The target is a polymerase nucleotidyl transferase domain-containing protein from Phaeodactylibacter.

Target sequence: MEHSIFETNRTALQSICEKYRVSKLFAFGSVTTARFDYDKSDLDLMVELEHMPPIQKGEYLMAIWNELEQLFGRKVDLLTDQPIQNPYFRSEVFSTRQLIFDGQRKEVSC

Starting nanobody, numbered sequentially along the chain: DVQLQESGGGSVQAGGSLTLSCTASGLIFSIYWAGWYRQAPGKERELIATIESDGPTDYKDSVQGRFIITRDNTGDNTKSTVTLQMNRLKPEDTAVYYCNTNEEYRGRFTWGQGTRVTVSS

This is the structural model for those sequences.
């Protein structure tokens, strides 16, 4: 795998994930492929948070989204661990997703 | 793109009620999360009520028991409505109220203009 935007931003990404109690962060879609345009492509991410009250979860999701857009300088689609209803989209996400951050190890993977 | 429009704000005396509406329109497949925020003068915007796709709701302590968030995803898939019923309003509820949603295909947050609520004592 070539040098990734996740590795380039490792320290800041890890800080965001730890700050907002992210348990897992995944990338999916084009960022996991050779078609990803590092200058123009939107970034597709999926986040799992530690267990917390839904109000806090909502506040953290908004904050994570804002800070990730600032960090990567591009639009971010940040999906949650809510059940995906559309079976074709669900299949695409789970078949392409790659683990980027693991809160158990407090590590950015790439 | 999803477009959001808040409505239903106005002036009311303490103890009164208002119903706010948030209409999400555009190409929508599913809205699985929605929230109501408010921003009082000189304060940060705060999330006060949420509703998830499978129905669970949550509220800030300051509005618990007085505010009720609901949503209607039935019928036409080109519009979805999220409602905030506000009862027993207090002067400290004075703020601009915003909704925000997150849809299944797009994990982005979009702000509308908001709707102003003024509660006089």
């Amino acid at each position: 795998m070539e040098h990734s935007i996740f590795e380039t931003n490792r320290t800041a990404l890890q800080s965001i994930c730890e700050k907002y109690r992210v348990s897992k962060l995944f990338a999916f879609g084009s960022v996991t492929t050779a078609r990803f345009d590092y200058d123009k492509s939107d970034l597709d991410l999926m986040v799992e948070l530690e267990h917390m009250p839904p109000i806090q979860k909502g506040e953290y999701l908004m904050a994570i989204w804002n800070e990730l857009e600032q960090l990567f300088g591009r639009k971010v689609d940040l999906l949650t661990d809510q059940p995906i209803q559309n079976p074709y989209f669900r299949s695409e996400v789970f078949s392409t997703r790659q683990l980027i951050f693991d809160g158990q190890r407090k590590e950015v993977s790439c | 793109d999803v477009q959001l429009q808040e409505s239903g704000g106005g002036s009311v005396q303490a103890g009164g009620s208002l119903t706010l509406s948030c209409t999400a329109s555009g190409l929508i497949f599913s809205i699985y999360w929605a929230g109501w925020y408010r921003q009082a003068p000189g304060k940060e915007r705060e999330l006060i009520a949420t509703i998830e796709s499978d129905g669970p709701t949550d509220y800030k302590d300051s509005v618990q028991g007085r505010f009720i968030i609901t949503r209607d995803n039935t019928g036409d898939n080109t519009k979805s409505t999220v409602t905030l019923q506000m009862n027993r309003l207090k002067p400290e509820d004075t703020a601009v109220y915003y909704c925000n949603t997150n849809e299944e295909y797009r994990g982005r947050f979009t702000w509308g203009q908001g709707t102003r609520v003024t509660v006089s004592s």

Every structure and binding outcome here is a prediction, with no experimental measurement behind it.

## Trial 1

Problem: The starting nanobody is the first template, the design against which swaps are compared. Its Y32 rests on target Q82, and its N102 grazes target L78. Is Y32L+N102Y harmful or helpful?

Solution: Harmful, apparently: predicted binding falls, so the template stays. Y102 hydrogen-bonds to the target backbone at L78, L79 and T80, but L32 only brushes target Q82 and P83, and binder Y105 loses target N86. Those losses may outweigh the new bonds.

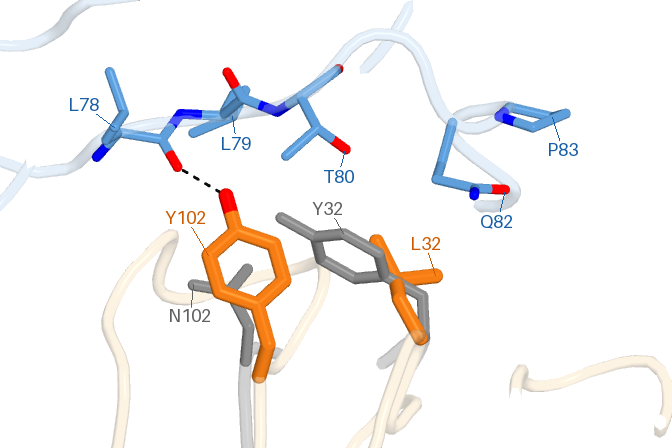
Y32L+N102Y beside target L78, T80 and Q82, with old side chains gray, new ones orange and target residues blue. Each close-up shows one of several predicted models, with close polar atoms joined by dashes; a bond that most other predictions lack is treated as absent in the text.

## Trial 2

Problem: Binder Y32 lies against target Q82, E52 skims target P54 and Q82, and P56 has no lasting contact. Binder E104 meets target I84, Q85 and F89 and bonds to the Q85 and N86 backbone. What consequence does Y32V+E52L+P56E+E104N have for binding?

Solution: Predicted binding strengthens, and this becomes the template. V32 keeps target Q82, N104 hydrogen-bonds to its backbone, and binder S53 also bonds to it. Binder T50, L52 and E56 gather around target P54, while binder F29 replaces Y105 against target N86. Covering the nonpolar proline ring plausibly helps, though no swap is isolated.

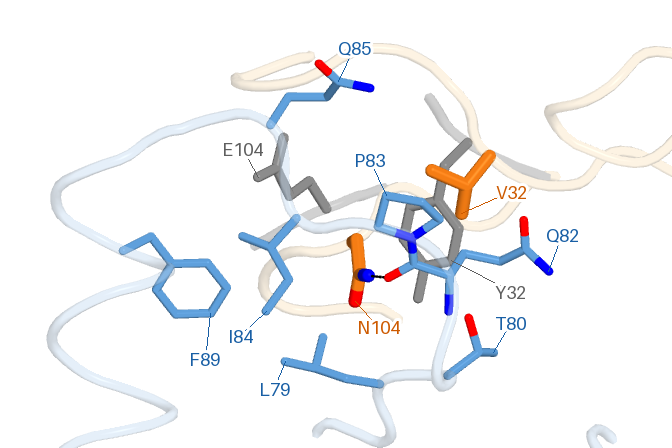
E104N+Y32V near target T80, Q82, Q85 and F89.

## Trial 3

Problem: In CDR3, N104 bonds to the backbone of target Q82, R108 forms salt bridges with target D42 and D77, and F109 sits on target L61, M62 and W65. If we introduce N104W+R108N+F109Y, does binding go down?

Solution: Yes, it is predicted to drop, and the swaps are discarded. W104 reaches target F89, but the salt bridges vanish, Y109 finds no stable partner, and binder G107 loses its backbone bond to target L78. The loop seems to give up several anchors together.

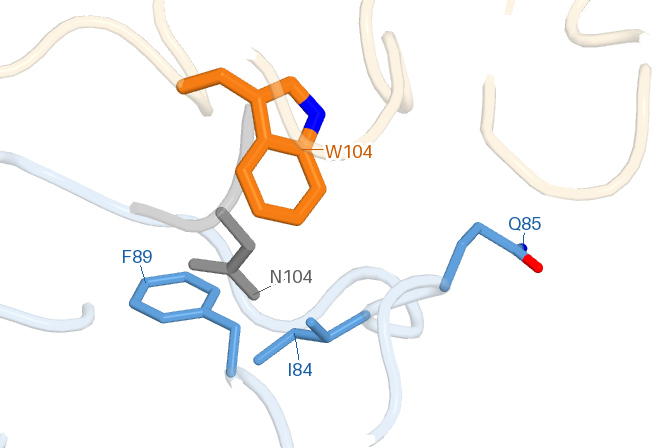
N104W near target I84, Q85 and F89, with the old binder laid onto the new pose.

## Trial 4

Problem: Binder S53 bonds to target Q82, while D58 contacts target P54 and I55 and bonds to the latter's backbone. Binder Y105 leans on target F89, and G107 pairs backbones with target L78. Would you expect S53E+D58Y+Y105G+G107S to destabilise the complex?

Solution: Yes, severe destabilisation is predicted, and the template stands. The variant cannot be placed reliably, so its contacts are unknown. Disturbing both CDR2 and CDR3 may remove too much support.

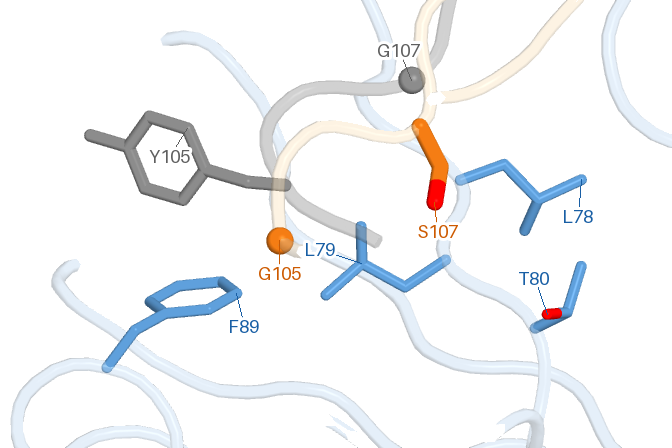
G107S+Y105G near target L78 and F89, with the variant laid onto the template's pose.

## Trial 5

Problem: In CDR1, F29 touches target N86, and W33 just reaches target G58. Should F29Y+W33F be avoided?

Solution: No, it boosts predicted binding and is carried forward. Y29 lies against target Q85 and N86, hydrogen-bonding to the latter, and F33 settles on target L61. The added hydroxyl may suit the polar loop, or the smaller ring may fit the helix better.

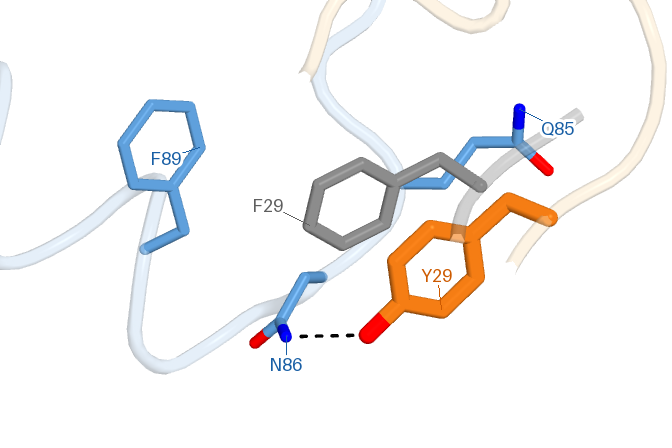
F29Y beside target Q85, N86 and F89.

## Trial 6

Problem: Binder Y29 engages target Q85 and N86, V32 meets target Q82 and Q85, L52 covers target P54, and S53 bonds to target Q82 while touching P83. Is Y29D+V32L+L52E+S53R harmful or helpful?

Solution: Very harmful, according to the prediction, so nothing is kept. D29 and R53 retain contact with target Q85 and P83 respectively but lose the hydrogen bonds, while L32 and E52 make only glancing contact. Lost bonds and poorer cover for target P54 probably both contribute.

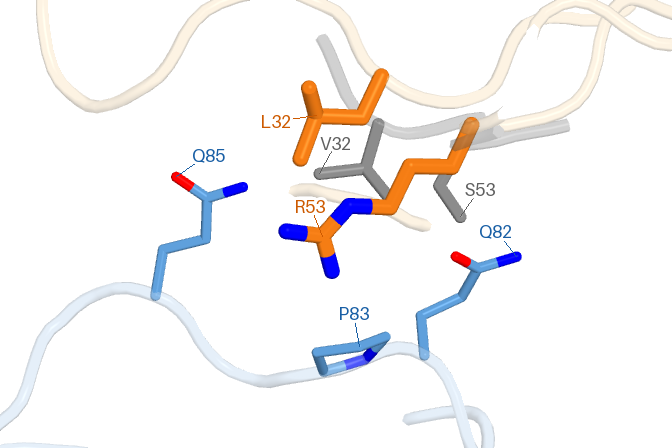
S53R+V32L near target Q82, P83 and Q85.

## Trial 7

Problem: Binder T57 and N102 have no consistent target partner, and E103 only grazes target Q85. What does T57I+N102L+E103D do to binding?

Solution: Computed binding becomes stronger, giving a new template. I57 stays off the target, L102 brushes target L61, L78 and T80, and D103 brushes target L78 and L79. Leucine may suit these largely nonpolar surroundings, but binder Y29 loses its hold on target Q85 and N86, and the contacts do not clearly explain the gain.

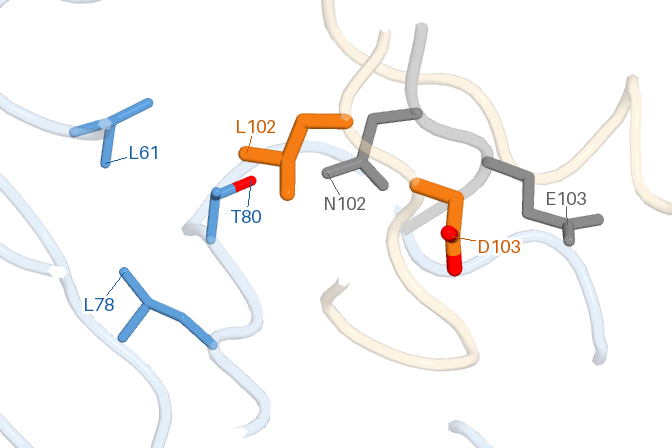
N102L+E103D near target L61, L78 and T80.

## Trial 8

Problem: Binder D58 sits on target P54 and bonds to the I55 backbone, while binder G107 bonds to the backbone of target L78. If we introduce D58N+G107W, does binding go down?

Solution: Yes, predicted binding drops steeply, and the template is unchanged. No trustworthy arrangement of the complex emerges. Asparagine removes a negative charge that may suit the start of the target helix, and tryptophan may crowd the backbone pairing. Either could be responsible.

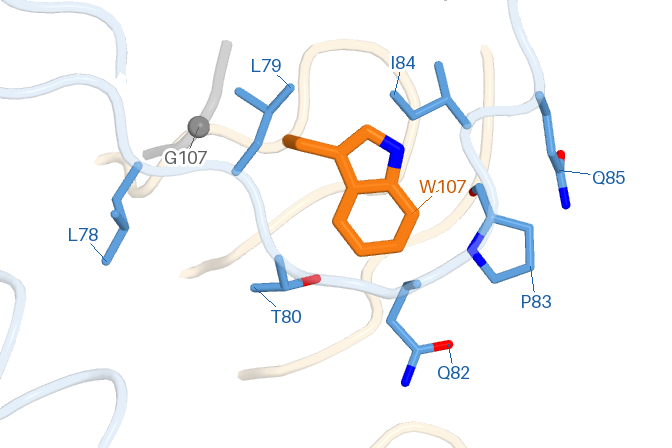
G107W beside target L78, L79, T80 and I84.

## Trial 9

Problem: Binder E56 rests on target P54, and G107 pairs with the target strand at L78. Would you expect E56G+G107S to destabilise the complex?

Solution: Yes, the modelled complex is far less stable, so both swaps are dropped. G56 loses target P54, although S107 keeps the backbone bond and binder R108 gains packing against target D77. These modest changes hardly explain so large a loss. Extra flexibility at binder position 56 or strain at 107 might contribute.

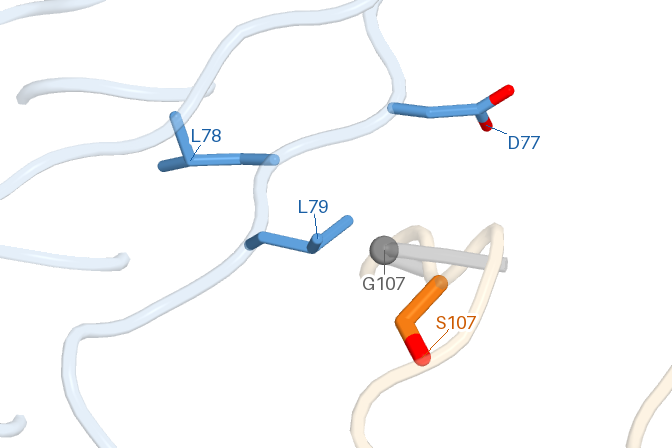
G107S alongside target D77, L78 and L79.

## Trial 10

Problem: Binder F33 now only skims target G58, while F109 nestles against target L61, M62 and W65. Should F33Y+F109W be avoided?

Solution: Yes, predicted binding falls sharply, and the template remains. Y33 gains contact with target G58, and W109 keeps the same partners, so contacts alone offer little explanation. The larger rings may fit awkwardly, and binder R108 now lies near the similarly charged target K75.

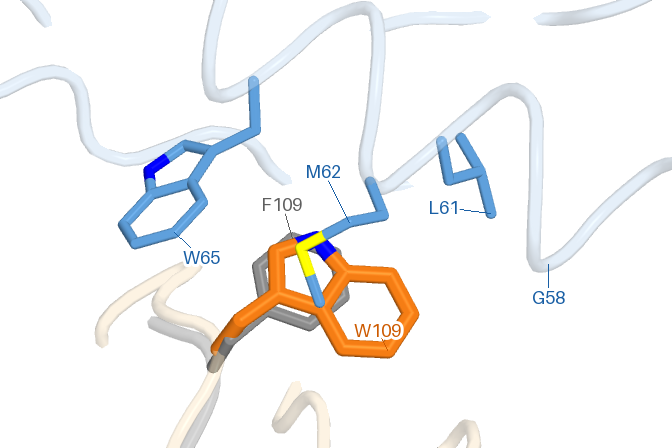
F109W beside target G58, L61, M62 and W65.

## Trial 11

Problem: Binder Y29 makes faint contact with target Q85, and E56 lies on target P54. Is Y29F+E56P, which restores the starting residues, harmful or helpful?

Solution: Harmful, apparently: modelled binding weakens, and neither swap is retained. F29 grazes target Q85 as tyrosine does, but P56 scarcely reaches target P54. As in trial 9, the loss is consistent with glutamate's longer side chain providing useful packing.

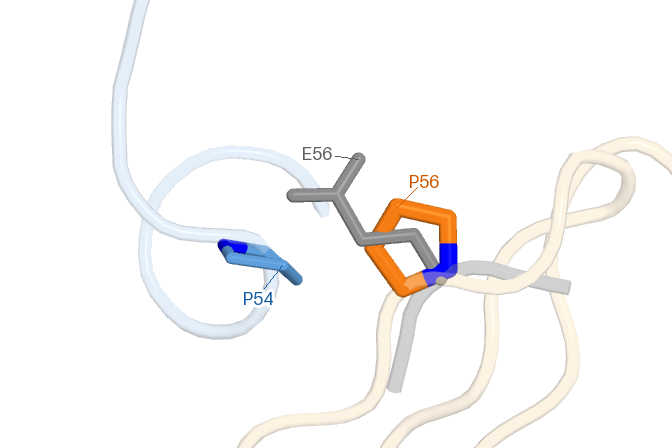
E56P next to target P54.

## Trial 12

Problem: Binder D58 holds the start of the target helix at P54 and I55, and binder F109 covers L61, M62 and W65 farther along it. What consequence does D58Y+F109V have for binding?

Solution: Predicted binding becomes much weaker, leaving the template in place. There is no dependable structure to inspect. Tyrosine probably cannot reproduce aspartate's hydrogen bond, and valine may be too short to span the hydrophobic patch.

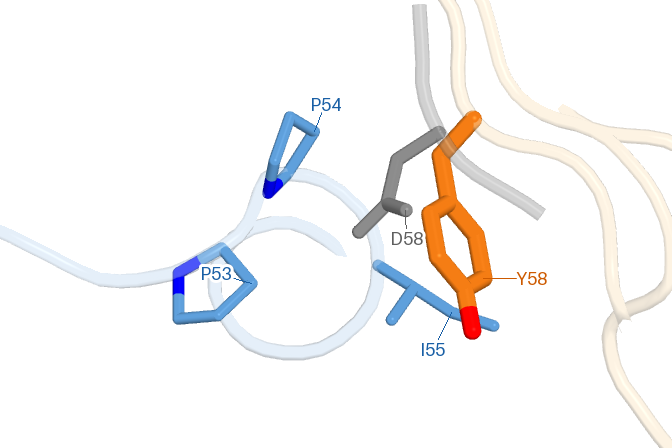
D58Y near target P53, P54 and I55.

## Trial 13

Problem: Binder I28 makes no regular contact with the target, and Y29 just brushes target Q85. If we introduce I28V+Y29Q, does binding go down?

Solution: No, it is predicted to go up, and this variant becomes the template. V28 remains clear of the target, and Q29 still only brushes target Q85. The contacts do not account for the improvement, though a subtle adjustment of CDR1 is possible.

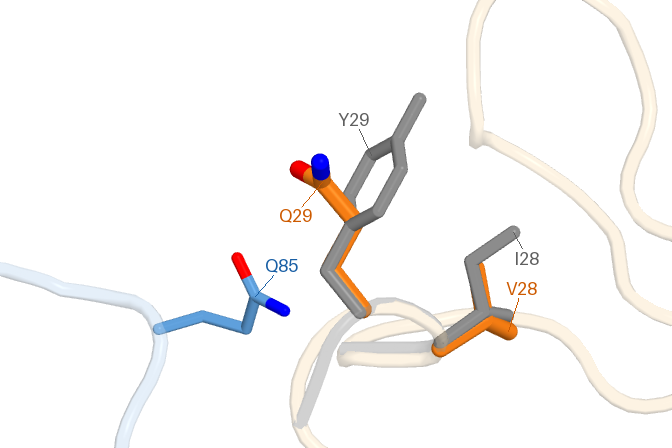
I28V+Y29Q with target Q85.

## Trial 14

Problem: Binder D58 touches target P54 and I55 and bonds to the I55 backbone, while its neighbour Y59 grazes target I55. Would you expect D58F+Y59F to destabilise the complex?

Solution: Yes, the complex is predicted to be greatly destabilised, so the swaps are set aside. F58 still touches target P54 and I55, but its ring cannot make the hydrogen bond. F59 loses its light contact, and binder T50 comes off target P54. This suggests that packing alone cannot replace aspartate's polar interaction.

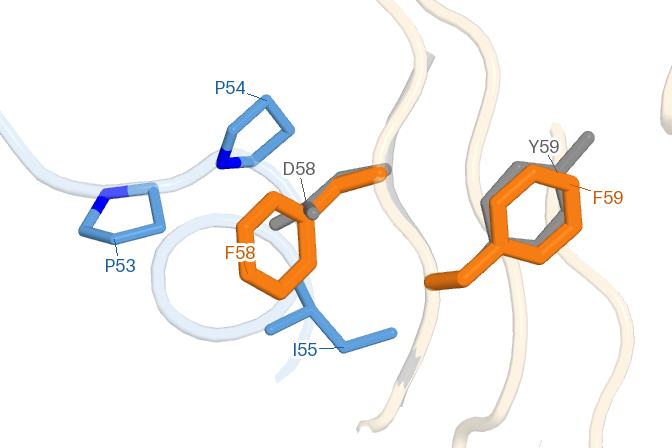
D58F+Y59F beside target P53, P54 and I55.

## Trial 15

Problem: Binder L102 lightly touches target L61, L78 and T80, and G107 shares a backbone hydrogen bond with target L78. Should L102M+G107M be avoided?

Solution: Yes, computed binding drops heavily, and the template holds. M102 presses on target L78 and T80, and M107 spreads over target F28, D77, L78, L79 and F89, but the backbone bond disappears. Broader side-chain contact seems a poor exchange for the close approach that glycine allows.

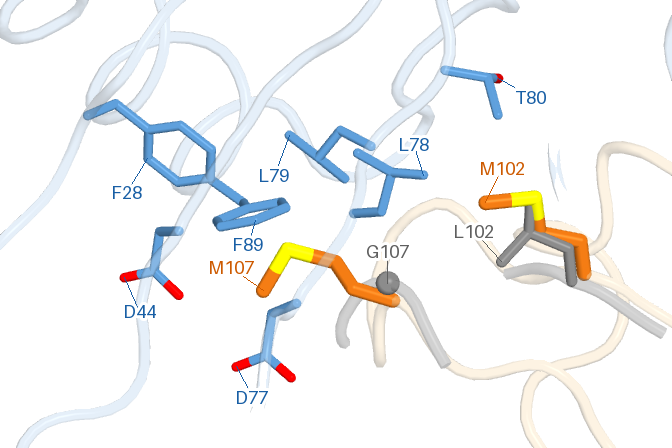
L102M+G107M among target F28, D77, L78, T80 and F89.

## Trial 16

Problem: Binder Q29 and Y59 make only marginal contact, with target Q85 and I55 respectively. Is Q29H+Y59A harmful or helpful?

Solution: Neither, apparently: predicted binding is about the same, so the template is kept. H29 and A59 preserve those light touches, and binder K60 gains contact with target I55. Tolerating the loss of a whole ring at binder position 59 suggests that D58F is the costlier swap in trial 14.

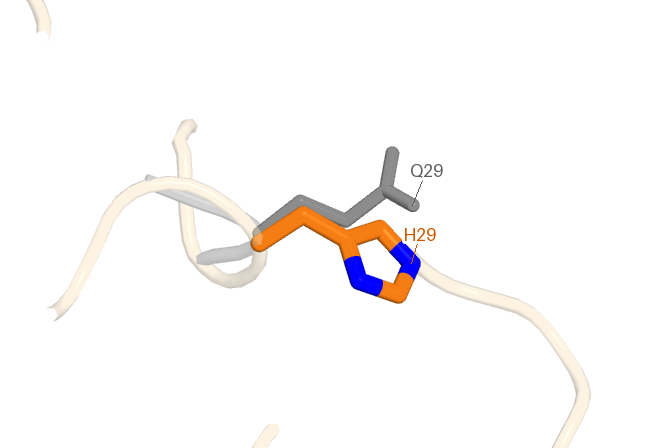
Q29H, with no target residue close enough to be drawn.

## Trial 17

Problem: Binder F33 skims target G58, and F109 spans target L61, M62 and W65. How does F33Y+F109L affect binding?

Solution: Binding is predicted to become far weaker, and the swaps are left behind. Y33 rests on target G58, L109 keeps target M62 and W65 but misses L61, and binder N104 loses its packing on target L79. Leucine may underfill the patch. However, F33Y also appears in trial 10 and could contribute to both losses.

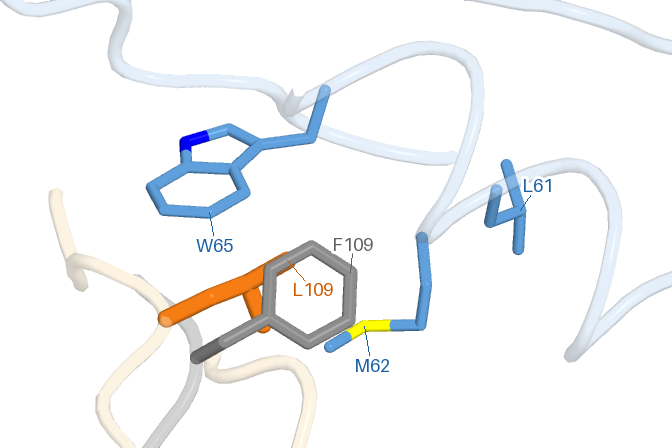
F109L beside target L61, M62 and W65.

## Trial 18

Problem: Binder D58 grips target P54 and I55, while R108 forms salt bridges with target D42 and D77, close to target K75. If we introduce D58V+R108K, does binding go down?

Solution: Yes, predicted binding plunges, and the template stays. The variant's placement is too uncertain to read contacts from. Valine's side chain cannot hydrogen-bond, and lysine, though positive, may not bridge the acids as arginine's broad tip does. Their effects cannot be separated here.

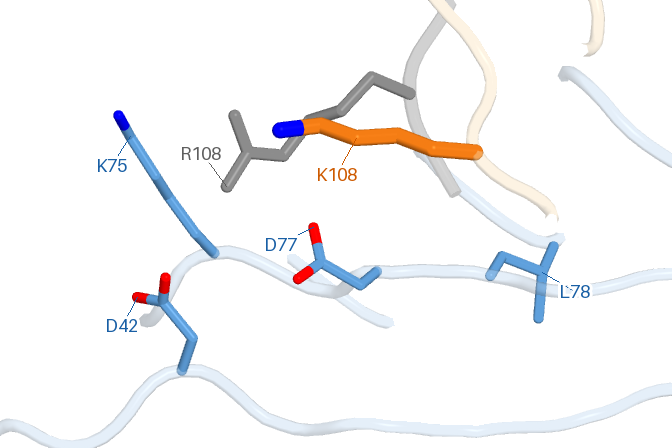
R108K near target D42, K75, D77 and L78.

## What the predictions favor

The best design overall comes from trial 13 and is predicted to bind far better than the start. It carries I28V+F29Q+Y32V+W33F+E52L+P56E+T57I+N102L+E103D+E104N.

Final sequence: DVQLQESGGGSVQAGGSLTLSCTASGLVQSIVFAGWYRQAPGKERELIATILSDGEIDYKDSVQGRFIITRDNTGDNTKSTVTLQMNRLKPEDTAVYYCNTLDNYRGRFTWGQGTRVTVSS

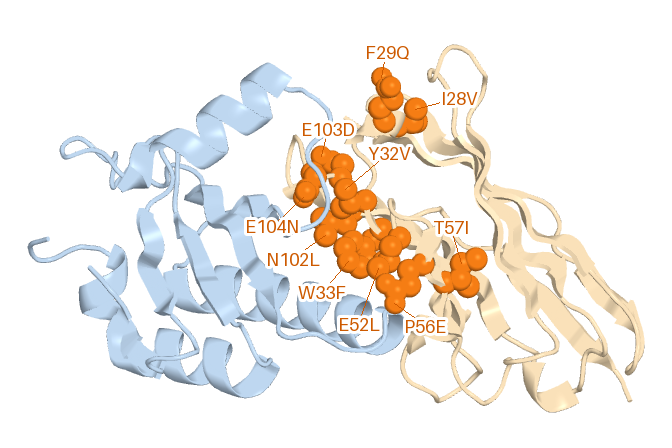
The whole final complex, with the target pale blue, the binder pale orange and side chains that differ from the start as orange spheres.

Along the target helix, the predictions favor a short hydrogen-bond acceptor, binder D58, at the backbone of target I55, with binder T50, L52 and E56 surrounding target P54. The framework helps too: binder L47 lies on the helix, K60 pairs with target E59, and W111 covers target M62. Phenylalanine at binder position 109 suits the hydrophobic patch of target L61, M62 and W65.

Along the target strand and nearby loops, they favor glycine at binder position 107 for backbone pairing with target L78, and arginine at 108 for target D42 and D77. Small polar binder residues, S53 and N104, hydrogen-bond to target Q82, with N104 also bonding to target T80. Compact binder V32 rests on target Q82, and aromatic Y105 on target F89.

The predictions argue against replacing binder D58, G107, R108 or F109, even conservatively, and against G or P at binder position 56 or Y at 33. Every variant containing such a swap fares worse, although each comes with other swaps, so individual blame remains an inference. Peripheral binder positions such as 28, 29, 57 and 59 appear to leave more room for change.